# Fitting a minibinder to a polymerase nucleotidyl transferase domain

The chemical problem at this site is to cover greasy side chains while also accommodating the charges and backbone groups among them. The target, a polymerase nucleotidyl transferase domain-containing protein from Rhodospirillales, presents this mixture across helices, strands and loops. All structures and binding outcomes described here come from computer prediction, not from measurement.

Target sequence: MRATVPPDLLDSVVAFFQPQRVILFGSRARGDDGADSDVDLLVVVDDDTPAEKVTLQAGYESRRSYRKAVDVIPVRDSVFRKKRNIVGTLSFSAAHDGVVVYERS

Starting binder, 72 residues: PPPLRPLTPAERRRQEAEFRAYLEARRRAAGGPMSEAEKRRALRRFLRWLETNFDVSPAERRELERALERIL

The predicted pose of the binder on its target:
Amino acid sequence: MRATVPPDLLDSVVAFFQPQRVILFGSRARGDDGADSDVDLLVVVDDDTPAEKVTLQAGYESRRSYRKAVDVIPVRDSVFRKKRNIVGTLSFSAAHDGVVVYERS
Amino acid sequence: PPPLRPLTPAERRRQEAEFRAYLEARRRAAGGPMSEAEKRRALRRFLRWLETNFDVSPAERRELERALERIL
Repeated sequence: MRATVPPDLLDSVVAFFQPQRVILFGSRARGDDGADSDVDLLVVVDDDTPAEKVTLQAGYESRRSYRKAVDVIPVRDSVFRKKRNIVGTLSFSAAHDGVVVYERS
Repeated sequence: PPPLRPLTPAERRRQEAEFRAYLEARRRAAGGPMSEAEKRRALRRFLRWLETNFDVSPAERRELERALERIL
């Protein structure tokens, strides 16, 4: 299991979003992935982030040159904070079982 | 938190447009037609993003999933 994200993917995502934090979730966070498993990233962004950047299309584009399977899901900080306390949501799972791989200083 | 409500027709149209834009981005990156497996994965990822970012009732999620399946 890799507890970290490929550095060039993480760098691209961070440069694109300038997020508060990036949280690895899914099979790689649980350590039950194979080499071809998705990299699953929840990208917590400031609430004033333009709406066009808080889309799955933007997440997909932020991978830039990373060619392997990846799922990049942006979410506004206020929405993340609300849902992190609701069992069954992705934000709950990421907050409780995810690995923070980037955090703004 | 505010109570769940059905998406308005305008909000629904916006989500369908977003899904179309997402599919087109994936198709361009693939350089050709998407397989059925890739299309289903794209749908699942879009629904995950939707549930992450919006308050969507189970009934509304099912209705939207059916509508998005027709776009595939």

In the starting model, the binder's first helix lies against the target's Leu56 and Tyr60. Its second helix reaches the strand residues from Val70 to Val75, with arginines near the target's Asp38 and Asp71. Each candidate is made from the current lead, initially this design, and compared with it.

## Arg26 to Lys and Arg48 to Glu

The predicted outcome is a loss of binding. In the second helix, Arg48 pairs with the target's Asp71 and lies against Ile73 and Leu90, whereas glutamate keeps only Leu90. Lys26, in the first helix, stays on the target's Tyr60 and picks up Asp71, but the binder's Arg45 loses its salt bridge. Placing an acid near an acidic patch is a plausible cause, though the mutations are not separated.

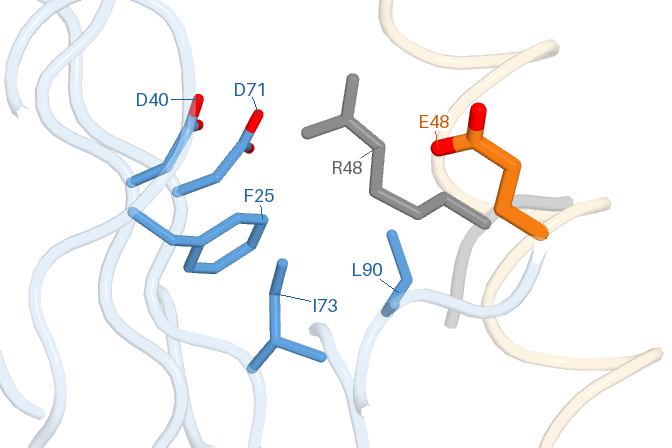
Arg48 to Glu near the target's Asp71, Ile73 and Leu90, with the old side chain gray, the new one orange and target residues blue. Each close-up shows one of several predicted models, with close polar atoms joined by dashes; the text goes by what most predictions agree on, which may be fewer bonds.

## Arg45 to Phe and Asn53 to Glu

This candidate is predicted to bind less favorably than the current lead. Phenylalanine rests on the target's Asp71 and Ile73 but cannot reproduce arginine's salt bridge to Asp38 or hydrogen bond to the Val70 backbone. Farther along the second helix, Glu53 gives up asparagine's hold on the target's Pro74 backbone and Val75. Either loss could matter.

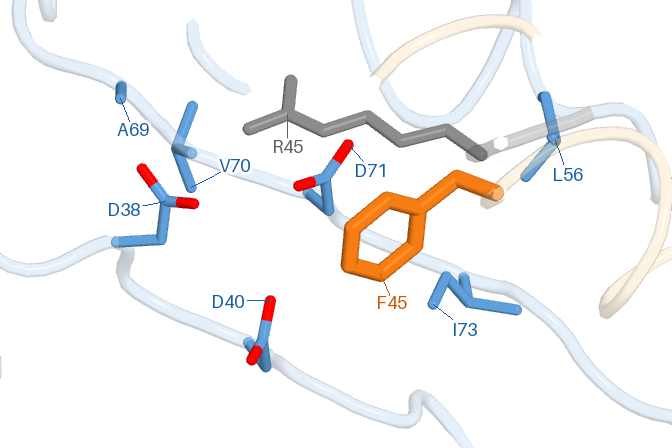
Arg45 to Phe near the target's Asp38, Val70, Asp71 and Ile73.

## Glu18 to Thr and Ala21 to Ser

Predicted recognition of the target is intact. The original first-helix residues only graze the target's Thr55 and Gln57, and their replacements make no lasting contact, so there is probably little to lose. The starting design remains the current lead.

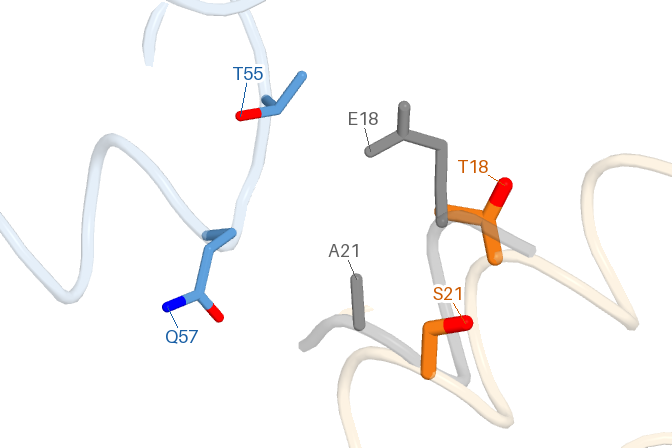
Glu18 to Thr and Ala21 to Ser beside the target's Thr55 and Gln57.

## Arg41 to Trp and Phe54 to Glu

Under these mutations, modelled binding is essentially unaffected. Trp41 reaches the target's Asp71, where arginine had no stable partner, while the binder's Arg45 loses its bridge to the target's Asp38. Loop residue 54 of the binder bonds to the target's Lys83 through its backbone, which glutamate can do as well as phenylalanine.

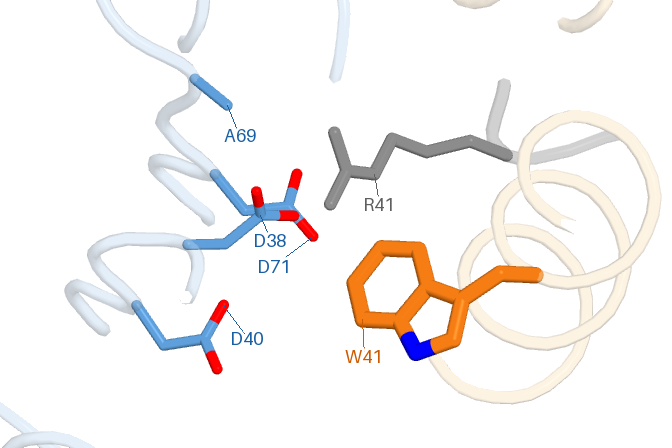
Arg41 to Trp near the target's Asp38, Asp40 and Asp71.

## Ala25 to Lys and Trp49 to Arg

The computed effect is a large reduction in binding. Trp49, in the second helix, covers the target's Val54, Thr55, Leu56 and Ile73 and hydrogen-bonds to the Val54 backbone; Ala25 only skims the target's Gln57 and Tyr60. The candidate cannot be placed reliably, so its contacts are unknown. I suspect the cost of putting a charge on that largely nonpolar patch, but Lys25 may contribute.

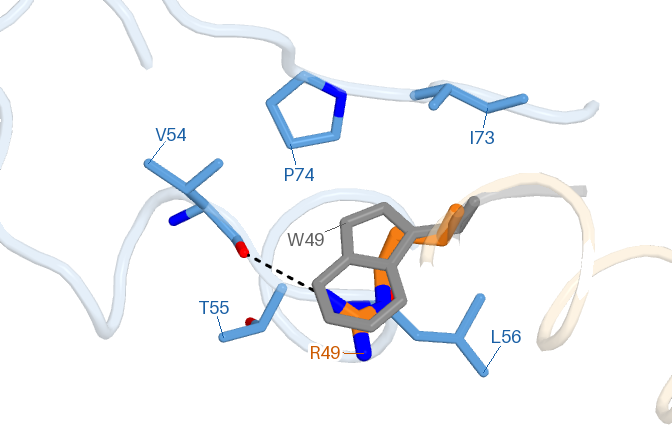
Trp49 to Arg, shown with the target's Val54, Leu56 and Ile73.

## Trp49 to Tyr

If this mutation were made, binding would be expected to improve. Tyrosine preserves the hydrogen bond to the target's Val54 backbone and the contacts with Thr55 and Leu56, while letting go of Ile73. The smaller ring may seat more comfortably, although the contacts do not establish that. This candidate becomes the current lead.

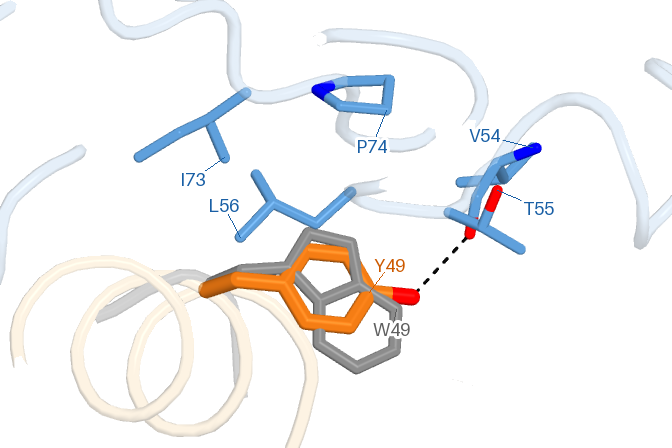
Trp49 to Tyr among the target's Val54, Thr55, Leu56 and Ile73.

## Glu18 to Asn and Met34 to Leu

The predicted result is a gain in binding, and both mutations are carried forward. Asn18 brushes the target's Thr55 much as glutamate did, and loop residue 34 has no persistent target contact in either form. An effect on the binder's own conformation or charge is possible, but the contacts offer no explanation.

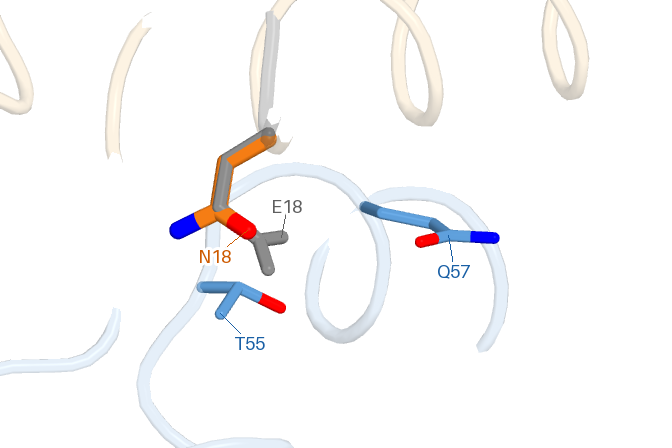
Glu18 to Asn beside the target's Thr55 and Gln57.

## Pro1 to Gly and Ala29 to Gly

The modelled complex is more favorable than that of the current lead, so both glycines stay. The binder's N-terminus loses its contact with the target's Asp47, and position 29, in the first helix, goes from resting on the target's Tyr60 to lightly touching Tyr60 and Arg63. Trimming side chains might let the binder settle differently, but no new interaction accounts for the gain.

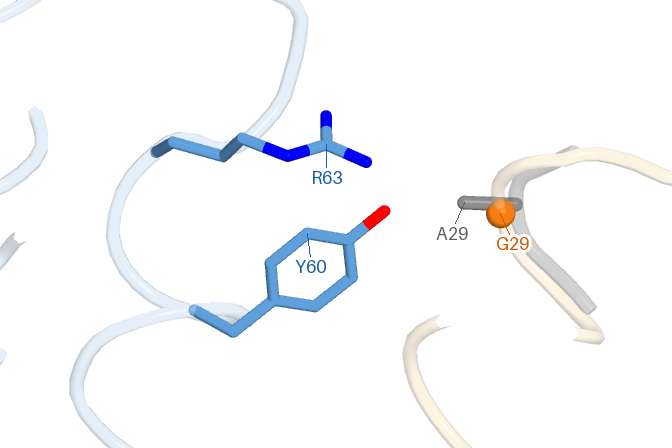
Ala29 to Gly near the target's Tyr60 and Arg63.

## Ala21 to Arg and Arg26 to Met

Recognition is predicted to hold steady, and the current lead stands. Arg21 is as marginal to the target's Gln57 as alanine was. Met26 takes over arginine's place against the target's Tyr60, suggesting that this contact uses a long, flexible chain more than a charge.

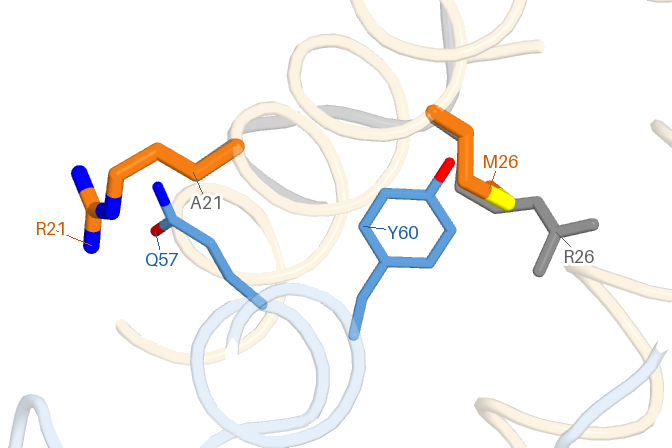
Arg26 to Met and Ala21 to Arg near the target's Gln57 and Tyr60.

## Arg45 to Glu and Tyr49 to Phe

With this pair, computed binding is about the same. That is surprising, since Glu45 forfeits the bonds to the target's Asp38 and Val70 and sits near the like charge of Asp71. Phe49 loses the hydrogen bond to the target's Val54 but adds contact with Pro74. Unless the mutations compensate, Arg45 matters less than its contacts suggest.

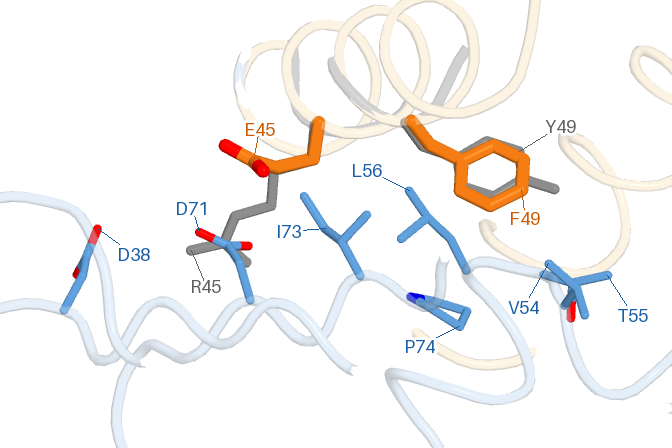
Tyr49 to Phe and Arg45 to Glu with the target's Asp38, Val54, Asp71 and Pro74.

## Thr52 to Ile

The effect on predicted binding is neutral. Threonine, in the second helix, already meets the target's Ile73 and Val75, and isoleucine extends to Leu42 and Leu90. The nonpolar chemistry suits it, but the binder's Arg48 slips off the target's Ile73, so packing may simply be redistributed. Thr52 stays.

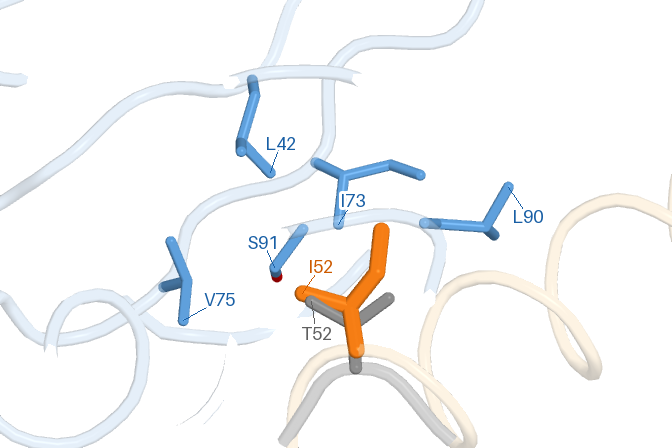
Thr52 to Ile among the target's Leu42, Ile73, Val75 and Leu90.

## Arg26 to Met and Tyr49 to Phe

Made together, these mutations would be expected to leave binding untouched. Met26 again holds the target's Tyr60, and Phe49 again trades the Val54 hydrogen bond for contact with Pro74. A new salt bridge from the binder's Asp55 to the target's Lys83 brings no evident advantage.

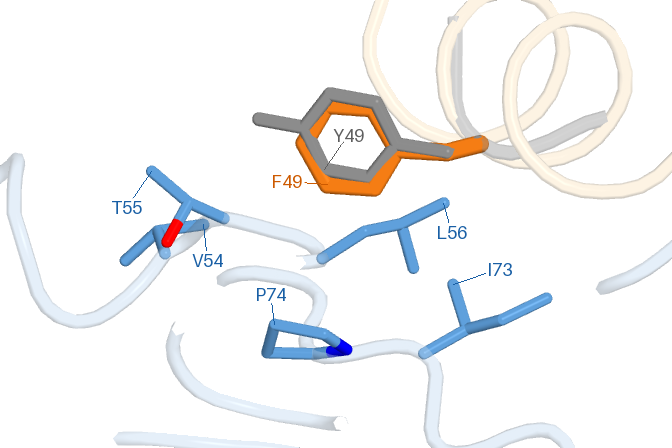
Tyr49 to Phe against the target's Val54, Leu56 and Pro74.

## Ala25 to Glu and Arg26 to Phe

The calculations predict a large loss of binding. Glu25 looks well placed, touching the target's Gln57 and Tyr60 and pairing with Arg64. Phe26, however, all but loses the target's Tyr60, perhaps because a rigid ring cannot follow arginine's path. Crowding at position 25 could also contribute.

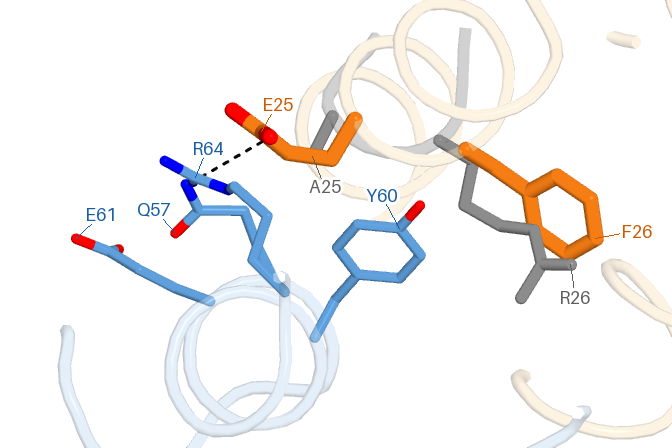
Ala25 to Glu and Arg26 to Phe near the target's Gln57, Tyr60 and Arg64.

## Leu4 to Trp and Tyr49 to Met

This candidate is predicted to bind about as favorably as the current lead. Trp4, in the N-terminal loop, abandons leucine's contacts with the target's Val79 and Lys83. Met49 makes no hydrogen bond but covers the target's Leu56 and Ile73, so a flexible nonpolar chain appears workable. New bridges from the binder's Asp55 to the target's Lys82 and Lys83 may offset the losses.

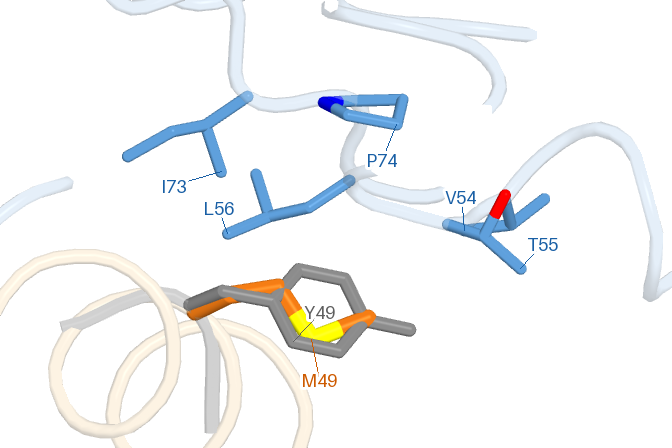
Tyr49 to Met among the target's Val54, Leu56 and Ile73.

## Tyr22 to Trp and Arg26 to Phe

Modelled recognition is poorer. Trp22 keeps the target's Leu56 and Gln57 but loses Tyr60, and Phe26 no longer engages the target. The binder's Arg45 also parts from the target's Asp38. Both candidates carrying Phe26 loosen the first helix's contact at that position with the target's Tyr60, which makes it a suspect without isolating it.

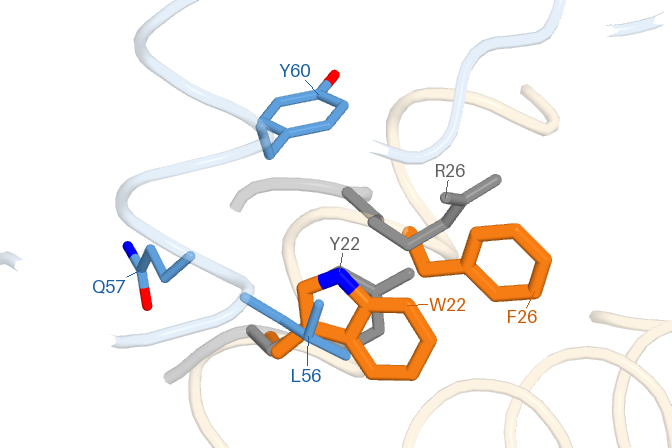
Tyr22 to Trp and Arg26 to Phe near the target's Leu56, Gln57 and Tyr60.

## Tyr49 to Phe

Under this mutation alone, predicted binding is effectively unchanged. The ring stays on the target's Val54, Thr55 and Leu56 and adds Pro74. Tyrosine's hydrogen bond therefore seems dispensable, or is repaid by the added packing. The current lead keeps Tyr49.

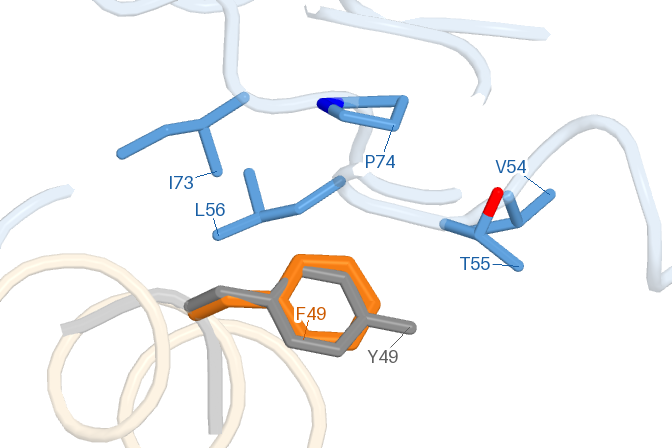
Tyr49 to Phe with the target's Val54, Thr55, Leu56 and Pro74.

## Phe46 to Ala and Arg48 to His

Judged against the current lead, computed binding falls sharply. Alanine scarcely reaches the target's Leu56, which phenylalanine covered from the second helix. Histidine, shorter than arginine and mostly uncharged, keeps the target's Leu90 but loses Asp71 and Ile73. This echoes Glu48, although removing the ring could be just as costly.

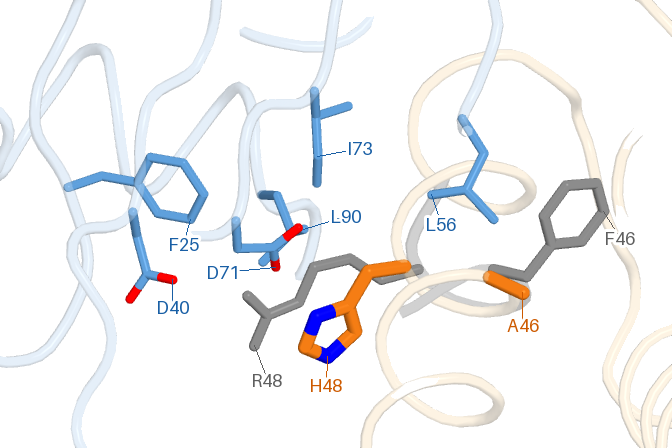
Arg48 to His and Phe46 to Ala with the target's Leu56, Asp71, Ile73 and Leu90.

## Leu4 to Met

Binding would be expected to stay much as it is. Methionine shifts from the target's Val79 and Lys83 to Lys82, while the binder's Arg45 and Asp55 gain salt bridges to the target's Asp71 and Lys83, respectively. This loop contact seems adaptable, and Leu4 is retained.

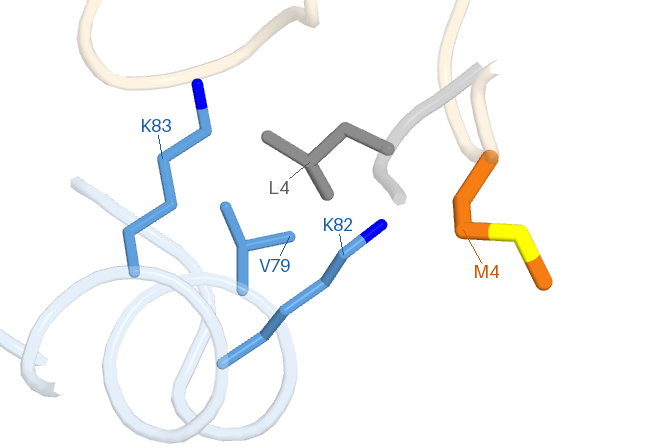
Leu4 to Met near the target's Val79, Lys82 and Lys83.

## Tyr49 to Leu and Phe54 to Glu

The predicted outcome is a severe loss of binding, despite new salt bridges elsewhere. Leu49 touches the target's Thr55, Leu56 and Pro74 but loses Val54 altogether, and the binder's Arg45 releases the target's Val70 backbone. Glu54 retains the backbone bond to the target's Lys83. Since Glu54 was tolerated in an earlier pair, short, branched leucine may fill its site poorly, though the combination could be responsible.

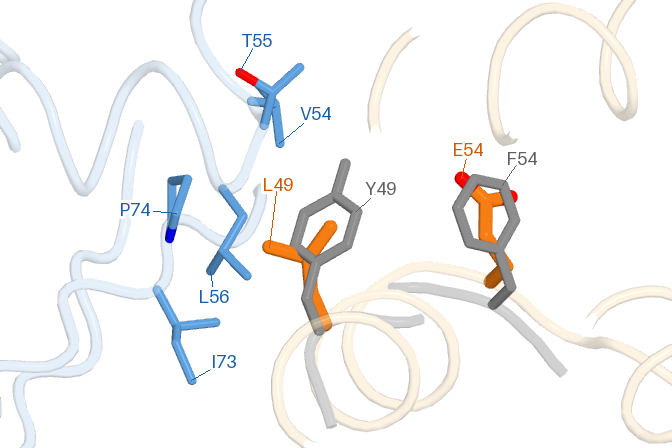
Tyr49 to Leu and Phe54 to Glu, shown with the target's Val54, Thr55, Leu56 and Pro74.

## What this target wants from a binder

The best design carries Pro1 to Gly, Glu18 to Asn, Ala29 to Gly, Met34 to Leu and Trp49 to Tyr. It is predicted to bind far better than the start, with a confidently modelled interface.

Final binder: GPPLRPLTPAERRRQEANFRAYLEARRRGAGGPLSEAEKRRALRRFLRYLETNFDVSPAERRELERALERIL

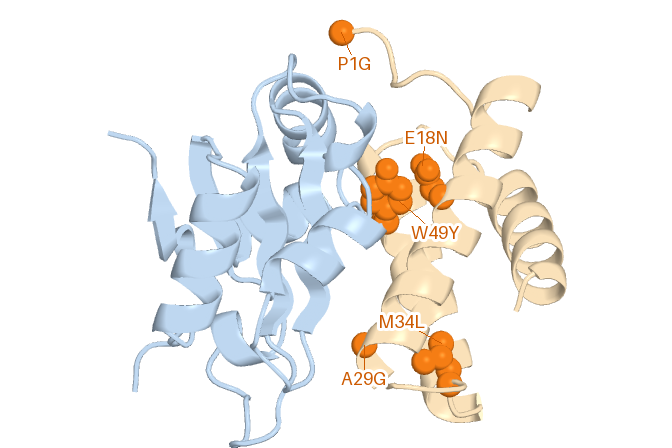
The whole final complex, with the target pale blue, the binder pale orange and side chains that differ from the start as orange spheres.

The predictions favor aromatic cover for the target's Leu56, supplied by the binder's Tyr22, Phe46 and Tyr49. At position 49, tyrosine is preferred to tryptophan, the only gain traceable to a single mutation. Phenylalanine does as well, and methionine appears tolerated. Against the target's Tyr60, they favor keeping Tyr22, a small residue at 25 and a flexible arginine or methionine at 26.

Along the target's strands, the models favor the binder's Arg48, whose charge meets Asp71 while its chain covers Ile73 and Leu90. The binder's Arg45 seems more negotiable, position 52 accepts threonine or isoleucine, and Asn53 is worth keeping for its bond to the target's Pro74 backbone. Binder residues 51 and 54 hold the target's Lys83 through their backbones.

The substitutions to be wary of, all seen only in paired mutations, are arginine or leucine at 49, glutamate or histidine at 48, phenylalanine at 26, long charged residues at 25, tryptophan at 22, alanine at 46, and Phe45 with Glu53. Extra salt bridges at the edges do not reliably improve predicted binding, so the predictions favor preserving the fit around the target's Leu56, Tyr60 and Ile73 first.